Mutations in a minibinder against a Chryseobacterium YubB protein

The target was a YubB ferredoxin-like domain-containing protein from Chryseobacterium, and the sequence used may represent a single domain. The site was a face of beta strands, together with neighbouring loops and a helical stretch near the C-terminus.

Target sequence: MANWCNNTLVFVGTPGAIEQITVLFNTIAQMGQQIDFEKLPDFLGGTEDHFFCYISYNHDGMVEYETRWTPNIQAVVRIAKHYNVDFTLGYQEISNCLYGMATYANGILKTICLDPMDFGRF

The starting design was a helical minibinder of 83 residues: SKRRIFTVLFLIAALLILPKERKKKFFKVLFRTLYKLLNEMKEEQKKRLLKIIKNLKKRTKKDPNGYSKEDFKEIVKILEEMQ

Co-folded model of the target and the binder:
Amino acid sequence: MANWCNNTLVFVGTPGAIEQITVLFNTIAQMGQQIDFEKLPDFLGGTEDHFFCYISYNHDGMVEYETRWTPNIQAVVRIAKHYNVDFTLGYQEISNCLYGMATYANGILKTICLDPMDFGRF
Amino acid sequence: SKRRIFTVLFLIAALLILPKERKKKFFKVLFRTLYKLLNEMKEEQKKRLLKIIKNLKKRTKKDPNGYSKEDFKEIVKILEEMQ
């Protein structure tokens, strides 16, 4: 069984930036399992080794997708810097039983580890 | 599904941490995800969830911090019953 990480990503920005990001993820999703990086914007160069897989939802700046093993935070930061948006990324590393959250706002990336039992403390 | 349950738990955690100006978007996304989960629930669970959504929408319409943590706790309780 391959080790996968579930990702739920929410971008916050202008409607125009969100629309462009939606187009980007639609382009990636249409390529299927073999990504042609020459057809993607140059700012994604260097993120090819840890990229978006199995995009299962893409609407209004919310994207659901999988990555191998861990979240692909570098690629998400590249997108956020390029379109001048913020994001919050929730991820679940299935094989490590880890939940985490990464926030990117005002150029500052912060990550925290979430315990599933802590969710029940609401 | 387990993936949508994770997404709801993540969105709730984010709402408790994020500044007020960001919460409007996250409530919008939370409600959208909760509506998708209705198709996976028993009728009694649907009724309970719809009531909570209505209360959350009303309480957060003018003040994104107007929510009650009890509403979030009840959502989590419903999700636990589904598993």

All structures and changes in binding described here came from computation, not experiment. Each variant was made from the running best, initially the starting design, and compared with it.

The first variant changed Ala13 to Lys in the binder's first helix and came out behind in the prediction. Alanine had rested against target Phe119, and lysine kept that contact while adding a salt bridge to target Asp118. The new charge pair may not have repaid the cost of confining a long, charged side chain beside an aromatic ring.

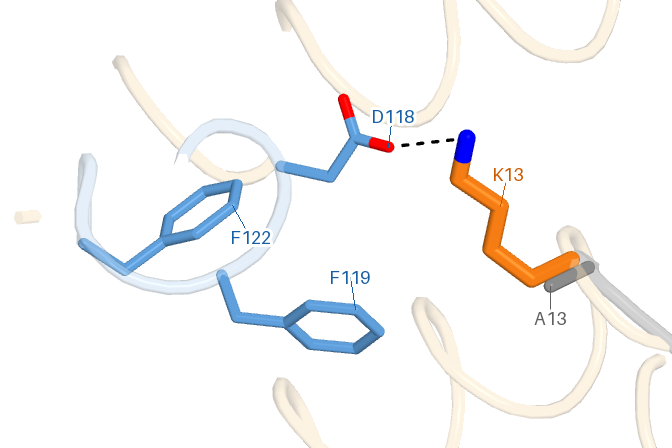
Ala13 to Lys, with the old side chain in gray, the new one in orange and target Asp118, Phe119 and Phe122 in blue. The close-ups each come from a single predicted structure, whose polar contacts are dashed; a bond that most other predictions lack is treated as absent in the text.

Combining Thr7 to Ser, Ile12 to Met and Ala13 to Lys gave a variant that badly underperformed the starting design in silico. Binder Thr7 had hydrogen bonded to target Thr8 and Glu64, while Ile12 and Ala13 had met target Phe122 and Phe119, respectively. The variant could not be placed reliably on the target, so its contacts were unknown and no single mutation could be blamed.

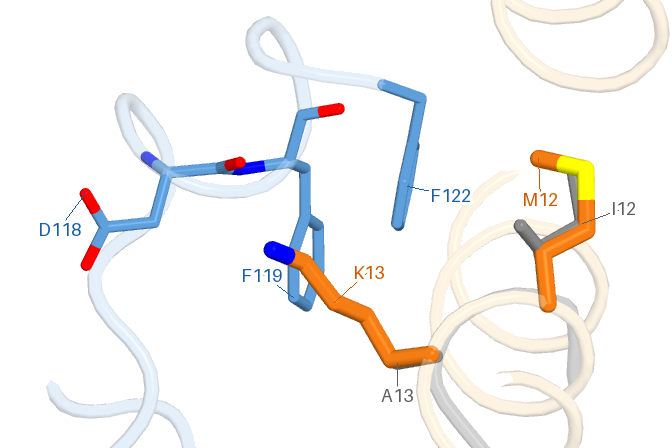
Ala13 to Lys and Ile12 to Met, overlaid on the earlier design's pose near target Asp118, Phe119 and Phe122.

Ala14 to Phe in the first helix, with Val29 to Ile and Arg32 to Thr in the second, came out behind in the prediction. The new ring lay against target Thr88, Leu89, Gly90 and Met101, and the isoleucine reached target Val10 as well as Met62. However, the threonine gave up arginine's salt bridge to target Asp60, and binder Phe6 and Phe10 each lost some earlier strand contact. Crowding among the rings or the missing charge could have been responsible.

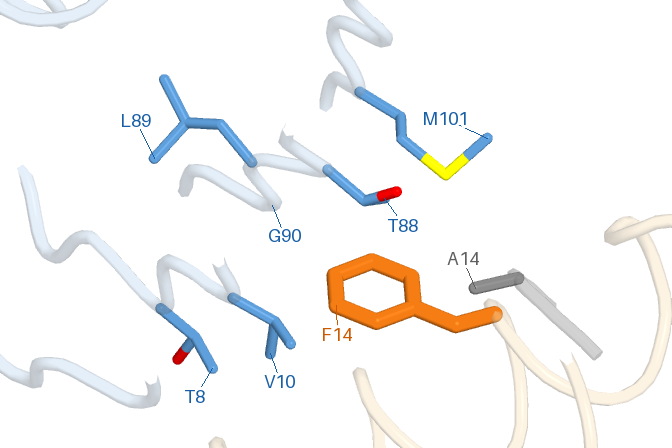
Ala14 to Phe beside target Thr88, Leu89, Gly90 and Met101.

On its own, Ile12 to Met outperformed the starting design in silico and became the running best. Isoleucine had touched target Phe122, whereas methionine made no lasting contact with the target. That target ring instead met binder Ile5, Leu9 and Leu79, leaving binder Leu16 and Lys73. The benefit therefore seemed indirect, perhaps from letting the ring settle between the binder's first and fourth helices.

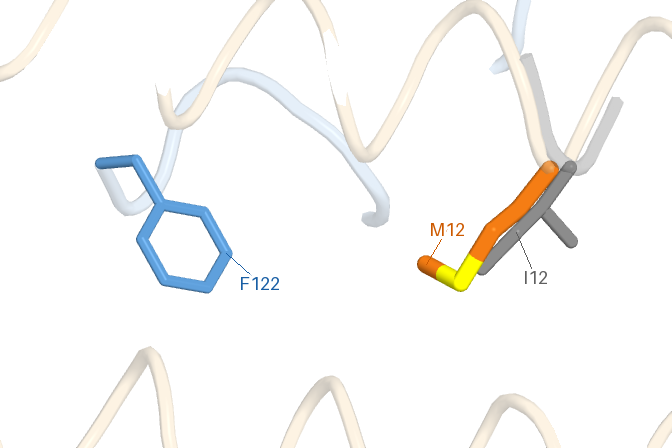
Ile12 to Met, shown with target Phe122.

Shortening binder Leu11 to Val put the design behind in the prediction. Leucine had only grazed target Val10, and valine lost even that, while binder Phe6 slipped away from target Gly90 and Tyr91. Valine branches close to the backbone and suits helices less well, so it may have disturbed the seating of the first helix.

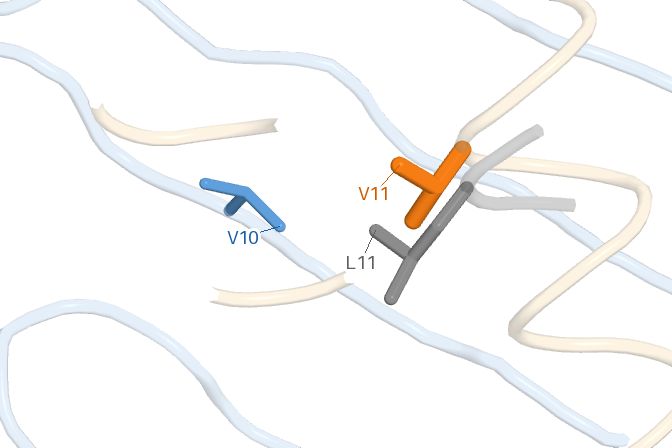
Leu11 to Val near target Val10.

Arg22 to His, in the binder's second helix, left the prediction about level and was not kept. Arginine had lain against target Val12 and formed a salt bridge with target Asp86. Histidine touched both and hydrogen bonded to the aspartate, which suggested that a hydrogen bond could stand in for the charge pair.

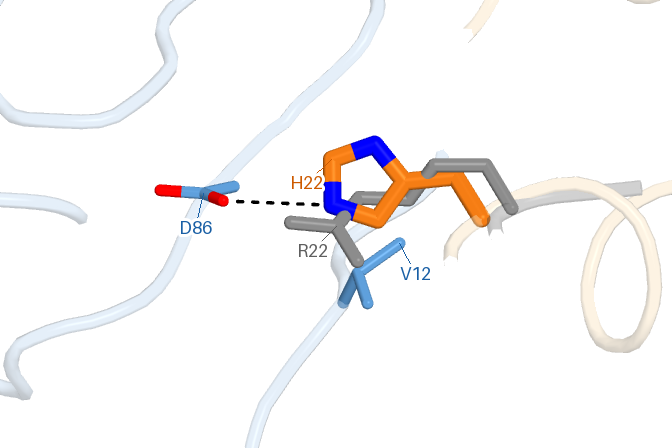
Arg22 to His beside target Val12 and Asp86.

Changing binder Thr7 to Ile left the design far behind in the prediction. Isoleucine still lay against target Thr8 and Glu64 but had no hydroxyl to hydrogen bond with them. Covering these polar groups without giving them a partner was the likely cost.

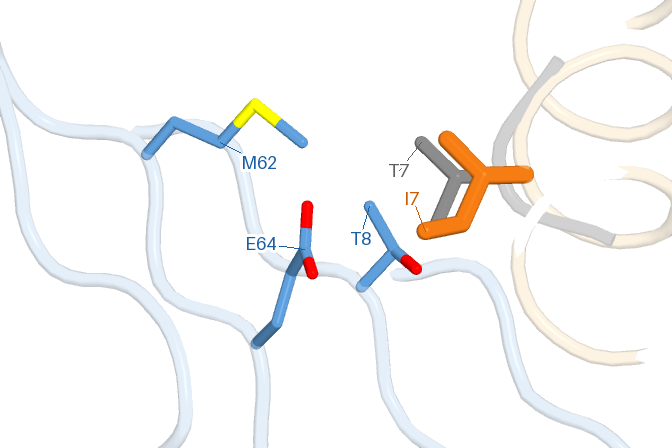
Thr7 to Ile among target Thr8, Met62 and Glu64.

In the binder's fourth helix, Glu80 to Met underperformed in silico. Glutamate had formed a salt bridge with target Arg121 and touched target Phe122, and methionine held neither. The target ring also left binder Ile5, Leu9 and Leu79 for Ala13 and Leu16, largely undoing the shift seen with Met12. The salt bridge may have helped to position the end of the target chain.

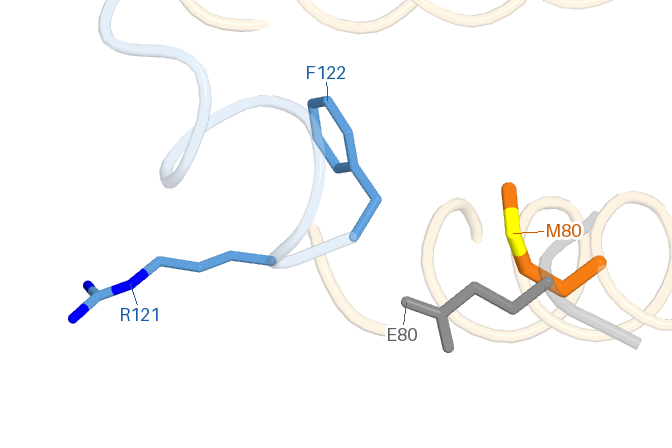
Glu80 to Met, shown with target Arg121 and Phe122.

A variant carrying Phe6 to Ser, Phe10 to Asn and Lys28 to Tyr came out far behind in the prediction, with no dependable binding arrangement. The two binder rings had covered the target strand from Thr88 to Gln92, along with target Tyr99 and Met101, and the lysine had paired with target Asp60. Losing so much hydrophobic surface was a plausible cause, although the mutations were not tested separately.

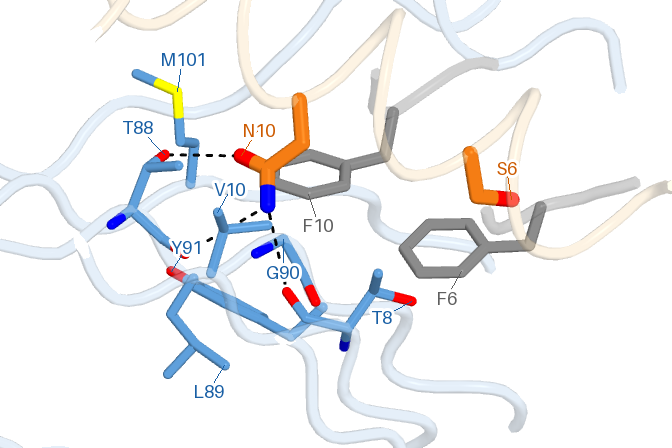
Phe10 to Asn and Phe6 to Ser, shown with target Thr8, Thr88, Gly90, Tyr91 and Met101.

Lys25 to Leu, in the second helix, came out ahead in the prediction and joined Met12 in the running best. Lysine had touched target Val10 and Asp60 and hydrogen bonded to the backbone of target Phe11 and Asp60. Leucine kept only the valine contact, while binder Thr7 gained one with target Met62. A nonpolar side chain may have been cheaper to bury here, even at the price of those hydrogen bonds.

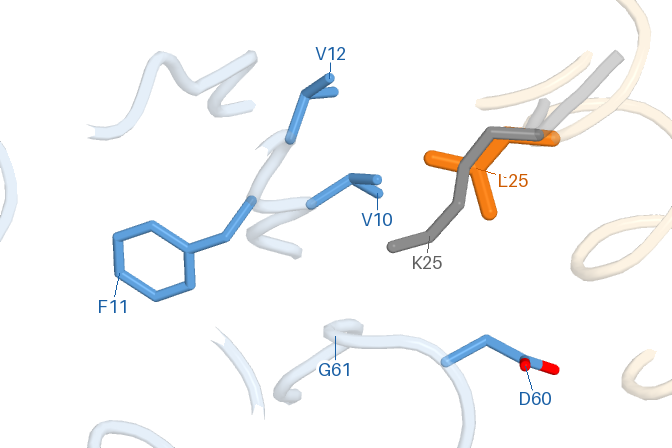
Lys25 to Leu near target Val10, Phe11, Val12 and Asp60.

With binder Phe10 changed to Tyr, the design underperformed by a wide margin in silico. The ring kept its contacts with target Thr8, Thr88, Leu89, Gly90 and Met101, and its hydroxyl added a hydrogen bond to the backbone of target Thr88. The contacts alone did not explain the loss. Possibly the hydroxyl fitted poorly in a snug space, or cost more to strip of water than the bond returned.

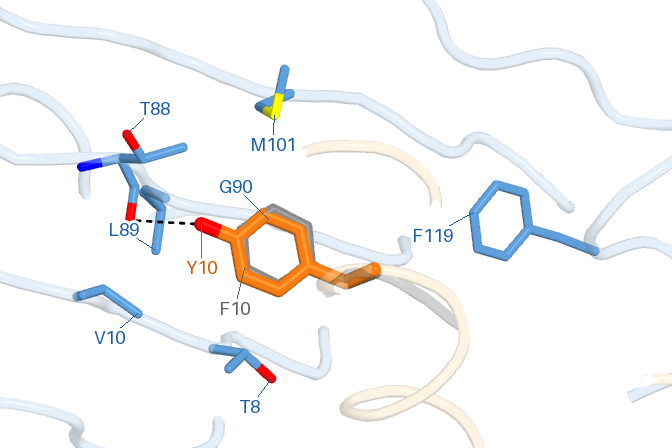
Phe10 to Tyr among target Thr8, Thr88, Leu89, Gly90 and Met101.

Together, Arg3 to Ile, Thr7 to Leu and Arg22 to Tyr fell far behind in the prediction, and the binder's placement became uncertain. The arginines had formed salt bridges with target Glu66 and Asp86, and the threonine had hydrogen bonded to target Thr8 and Glu64. Given the earlier result with isoleucine at binder position 7, the missing hydroxyl probably contributed.

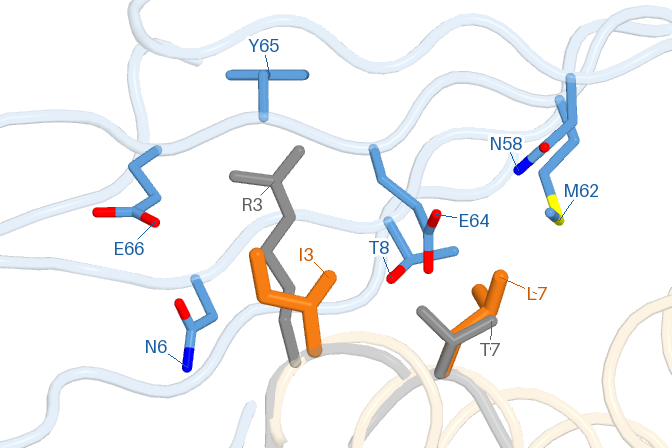
Arg3 to Ile and Thr7 to Leu, overlaid on the earlier design's pose near target Thr8, Glu64, Tyr65 and Glu66.

Ala14 to Ser underperformed the running best in silico. The binder's alanine had brushed target Met101, and serine made similarly faint contact with target Thr88 and Met101. Its hydroxyl found no hydrogen bond on the target, so it may have been an unsatisfied polar group in a largely nonpolar spot.

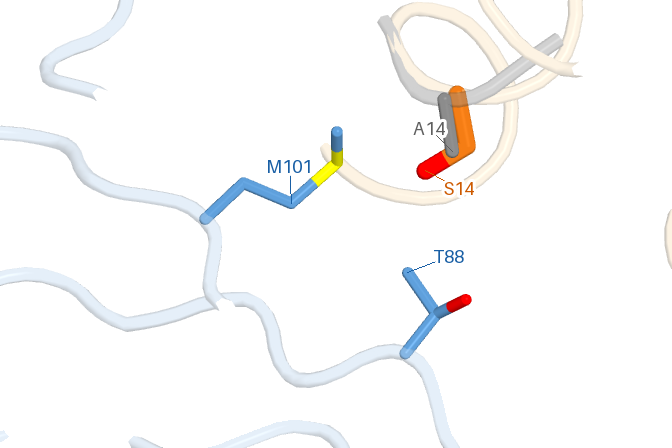
Ala14 to Ser beside target Thr88 and Met101.

The combination of Thr7 to Ser, Leu25 to Val and Val29 to His came out ahead in the prediction, and all three were carried forward. Serine preserved the hydrogen bonds to target Thr8 and Glu64, and the new valine only skimmed target Val10 and Val12. Histidine reached target Val10, Asp60 and Met62, where its predecessor had met only the methionine. Binder Phe6, Leu11 and Ala14 also gained contacts with target Phe119, Met62 and Met101, respectively, although Phe6 left target Asn6 and Tyr99. The helices may have settled into a better fit, but no one mutation could be credited.

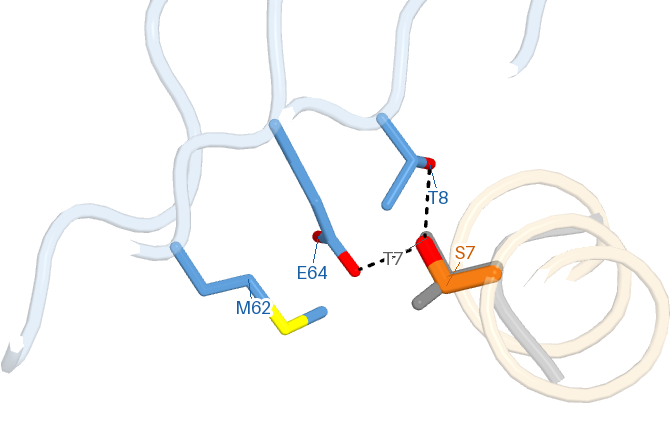
Thr7 to Ser among target Thr8, Met62 and Glu64.

Arg22 to Trp made no clear difference in silico, so arginine stayed. Tryptophan traded the salt bridge for broader contact across target Val12, Asp86, Phe87 and Thr88, while binder Ala14 drew away from target Met101. As with histidine, the gains and losses seemed to cancel.

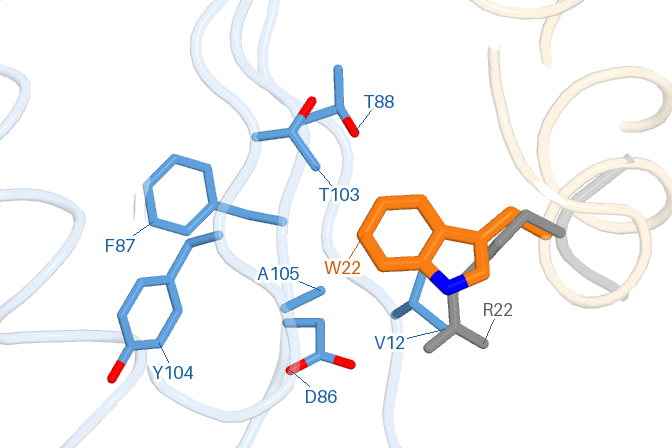
Arg22 to Trp near target Val12, Asp86, Phe87 and Thr88.

Mutating binder Ala14 to Thr put the design behind in the prediction. Alanine by now sat against target Met101, whereas threonine only brushed that residue and target Thr88. The salt bridge from binder Glu80 to target Arg121 was also lost. Like serine, threonine is more polar and less helix-favoring than alanine, and either property could have mattered.

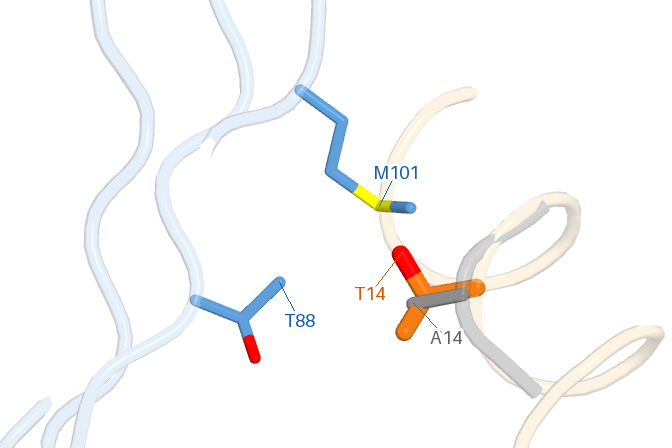
Ala14 to Thr beside target Thr88 and Met101.

Phe26 to Lys, Thr33 to Ile and Leu37 to Phe, all in the second helix, heavily underperformed in silico and gave no trustworthy model of the complex. Binder Phe26 had covered target Val10 and Thr88, while the other two positions had made little or no contact. Replacing that ring with a charge was the likeliest cause, though the other mutations could have disturbed the binder's fold.

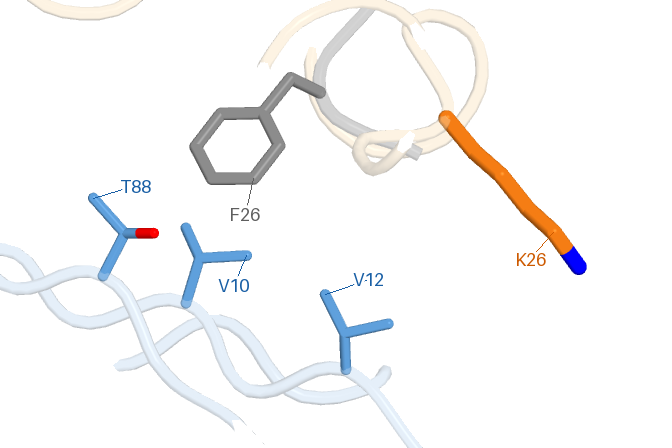
Phe26 to Lys, overlaid on the earlier design's pose near target Val10, Val12 and Thr88.

A variant with Phe10 to Gln, Ala14 to Gly and Phe26 to Leu came out far behind in the prediction. Glutamine hydrogen bonded to the backbone of target Thr8 and Gly90 but lost the ring's contacts with target Thr88 and Met101. Glycine no longer reached that methionine, and leucine scarcely met target Val10 and Thr88. The new hydrogen bonds apparently could not make up for the thinner hydrophobic cover, and glycine may also have loosened the helix.

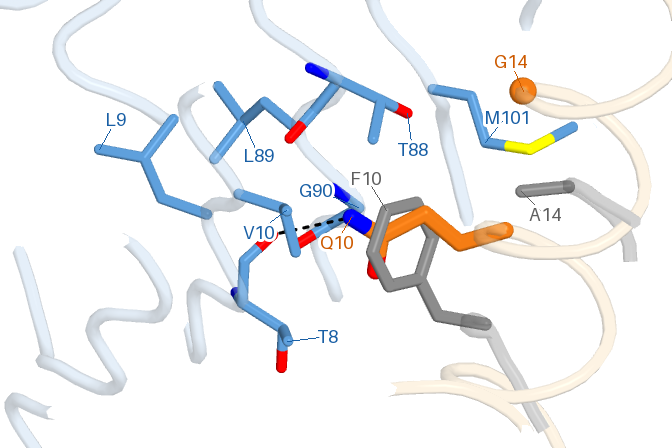
Phe10 to Gln and Ala14 to Gly near target Thr8, Thr88, Gly90 and Met101.

The best design overall carried Thr7 to Ser, Ile12 to Met, Lys25 to Val (by way of Leu) and Val29 to His. It came out far ahead of the starting design in the prediction, and its interface was modelled with confidence.

Final sequence: SKRRIFSVLFLMAALLILPKERKKVFFKHLFRTLYKLLNEMKEEQKKRLLKIIKNLKKRTKKDPNGYSKEDFKEIVKILEEMQ

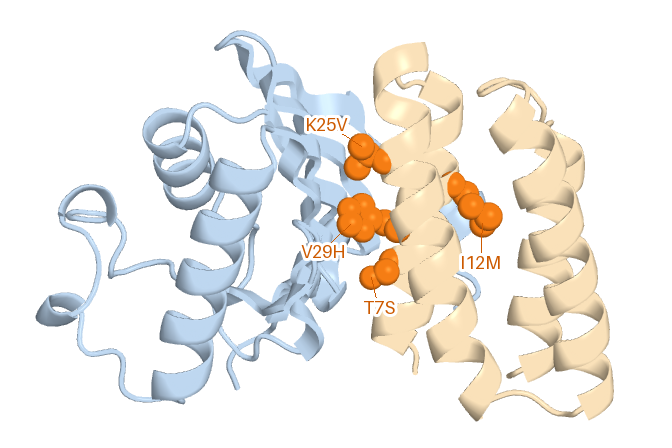
The final complex, with the target in pale blue, the binder in pale orange and the side chains that differ from the start as orange spheres.

The predictions favored a binder that laid aromatic rings across the target's strands, with Phe6 over target Gly90 to Gln92, Phe10 over target Thr88 to Gly90 and Met101, and Phe26 over target Val10 and Thr88. The evidence was firmest for Phe10, where even tyrosine was costly, since the other two were changed only in combinations. Beside these rings, the favored binder had a small hydroxyl side chain at position 7 for target Thr8 and Glu64, leucine at 11 and alanine at 13 and 14.

Around that core, the predictions favored nesting target Phe122 among binder Ile5, Leu9, Val76 and Leu79, as seen with Met12, and keeping binder Glu80 for target Arg121. Binder position 25 did better with a nonpolar side chain than with lysine, His29 belonged to a favored combination, and position 22 accepted Arg, His or Trp about equally. Binder Arg3, Lys28 and Arg32 paired with target Glu66 or Asp60, though none was tested alone. The changes to avoid, on this computed evidence, were making the aromatic core polar, removing the hydroxyl at position 7 and enlarging the alanines at 13 and 14, even when doing so added a hydrogen bond or salt bridge.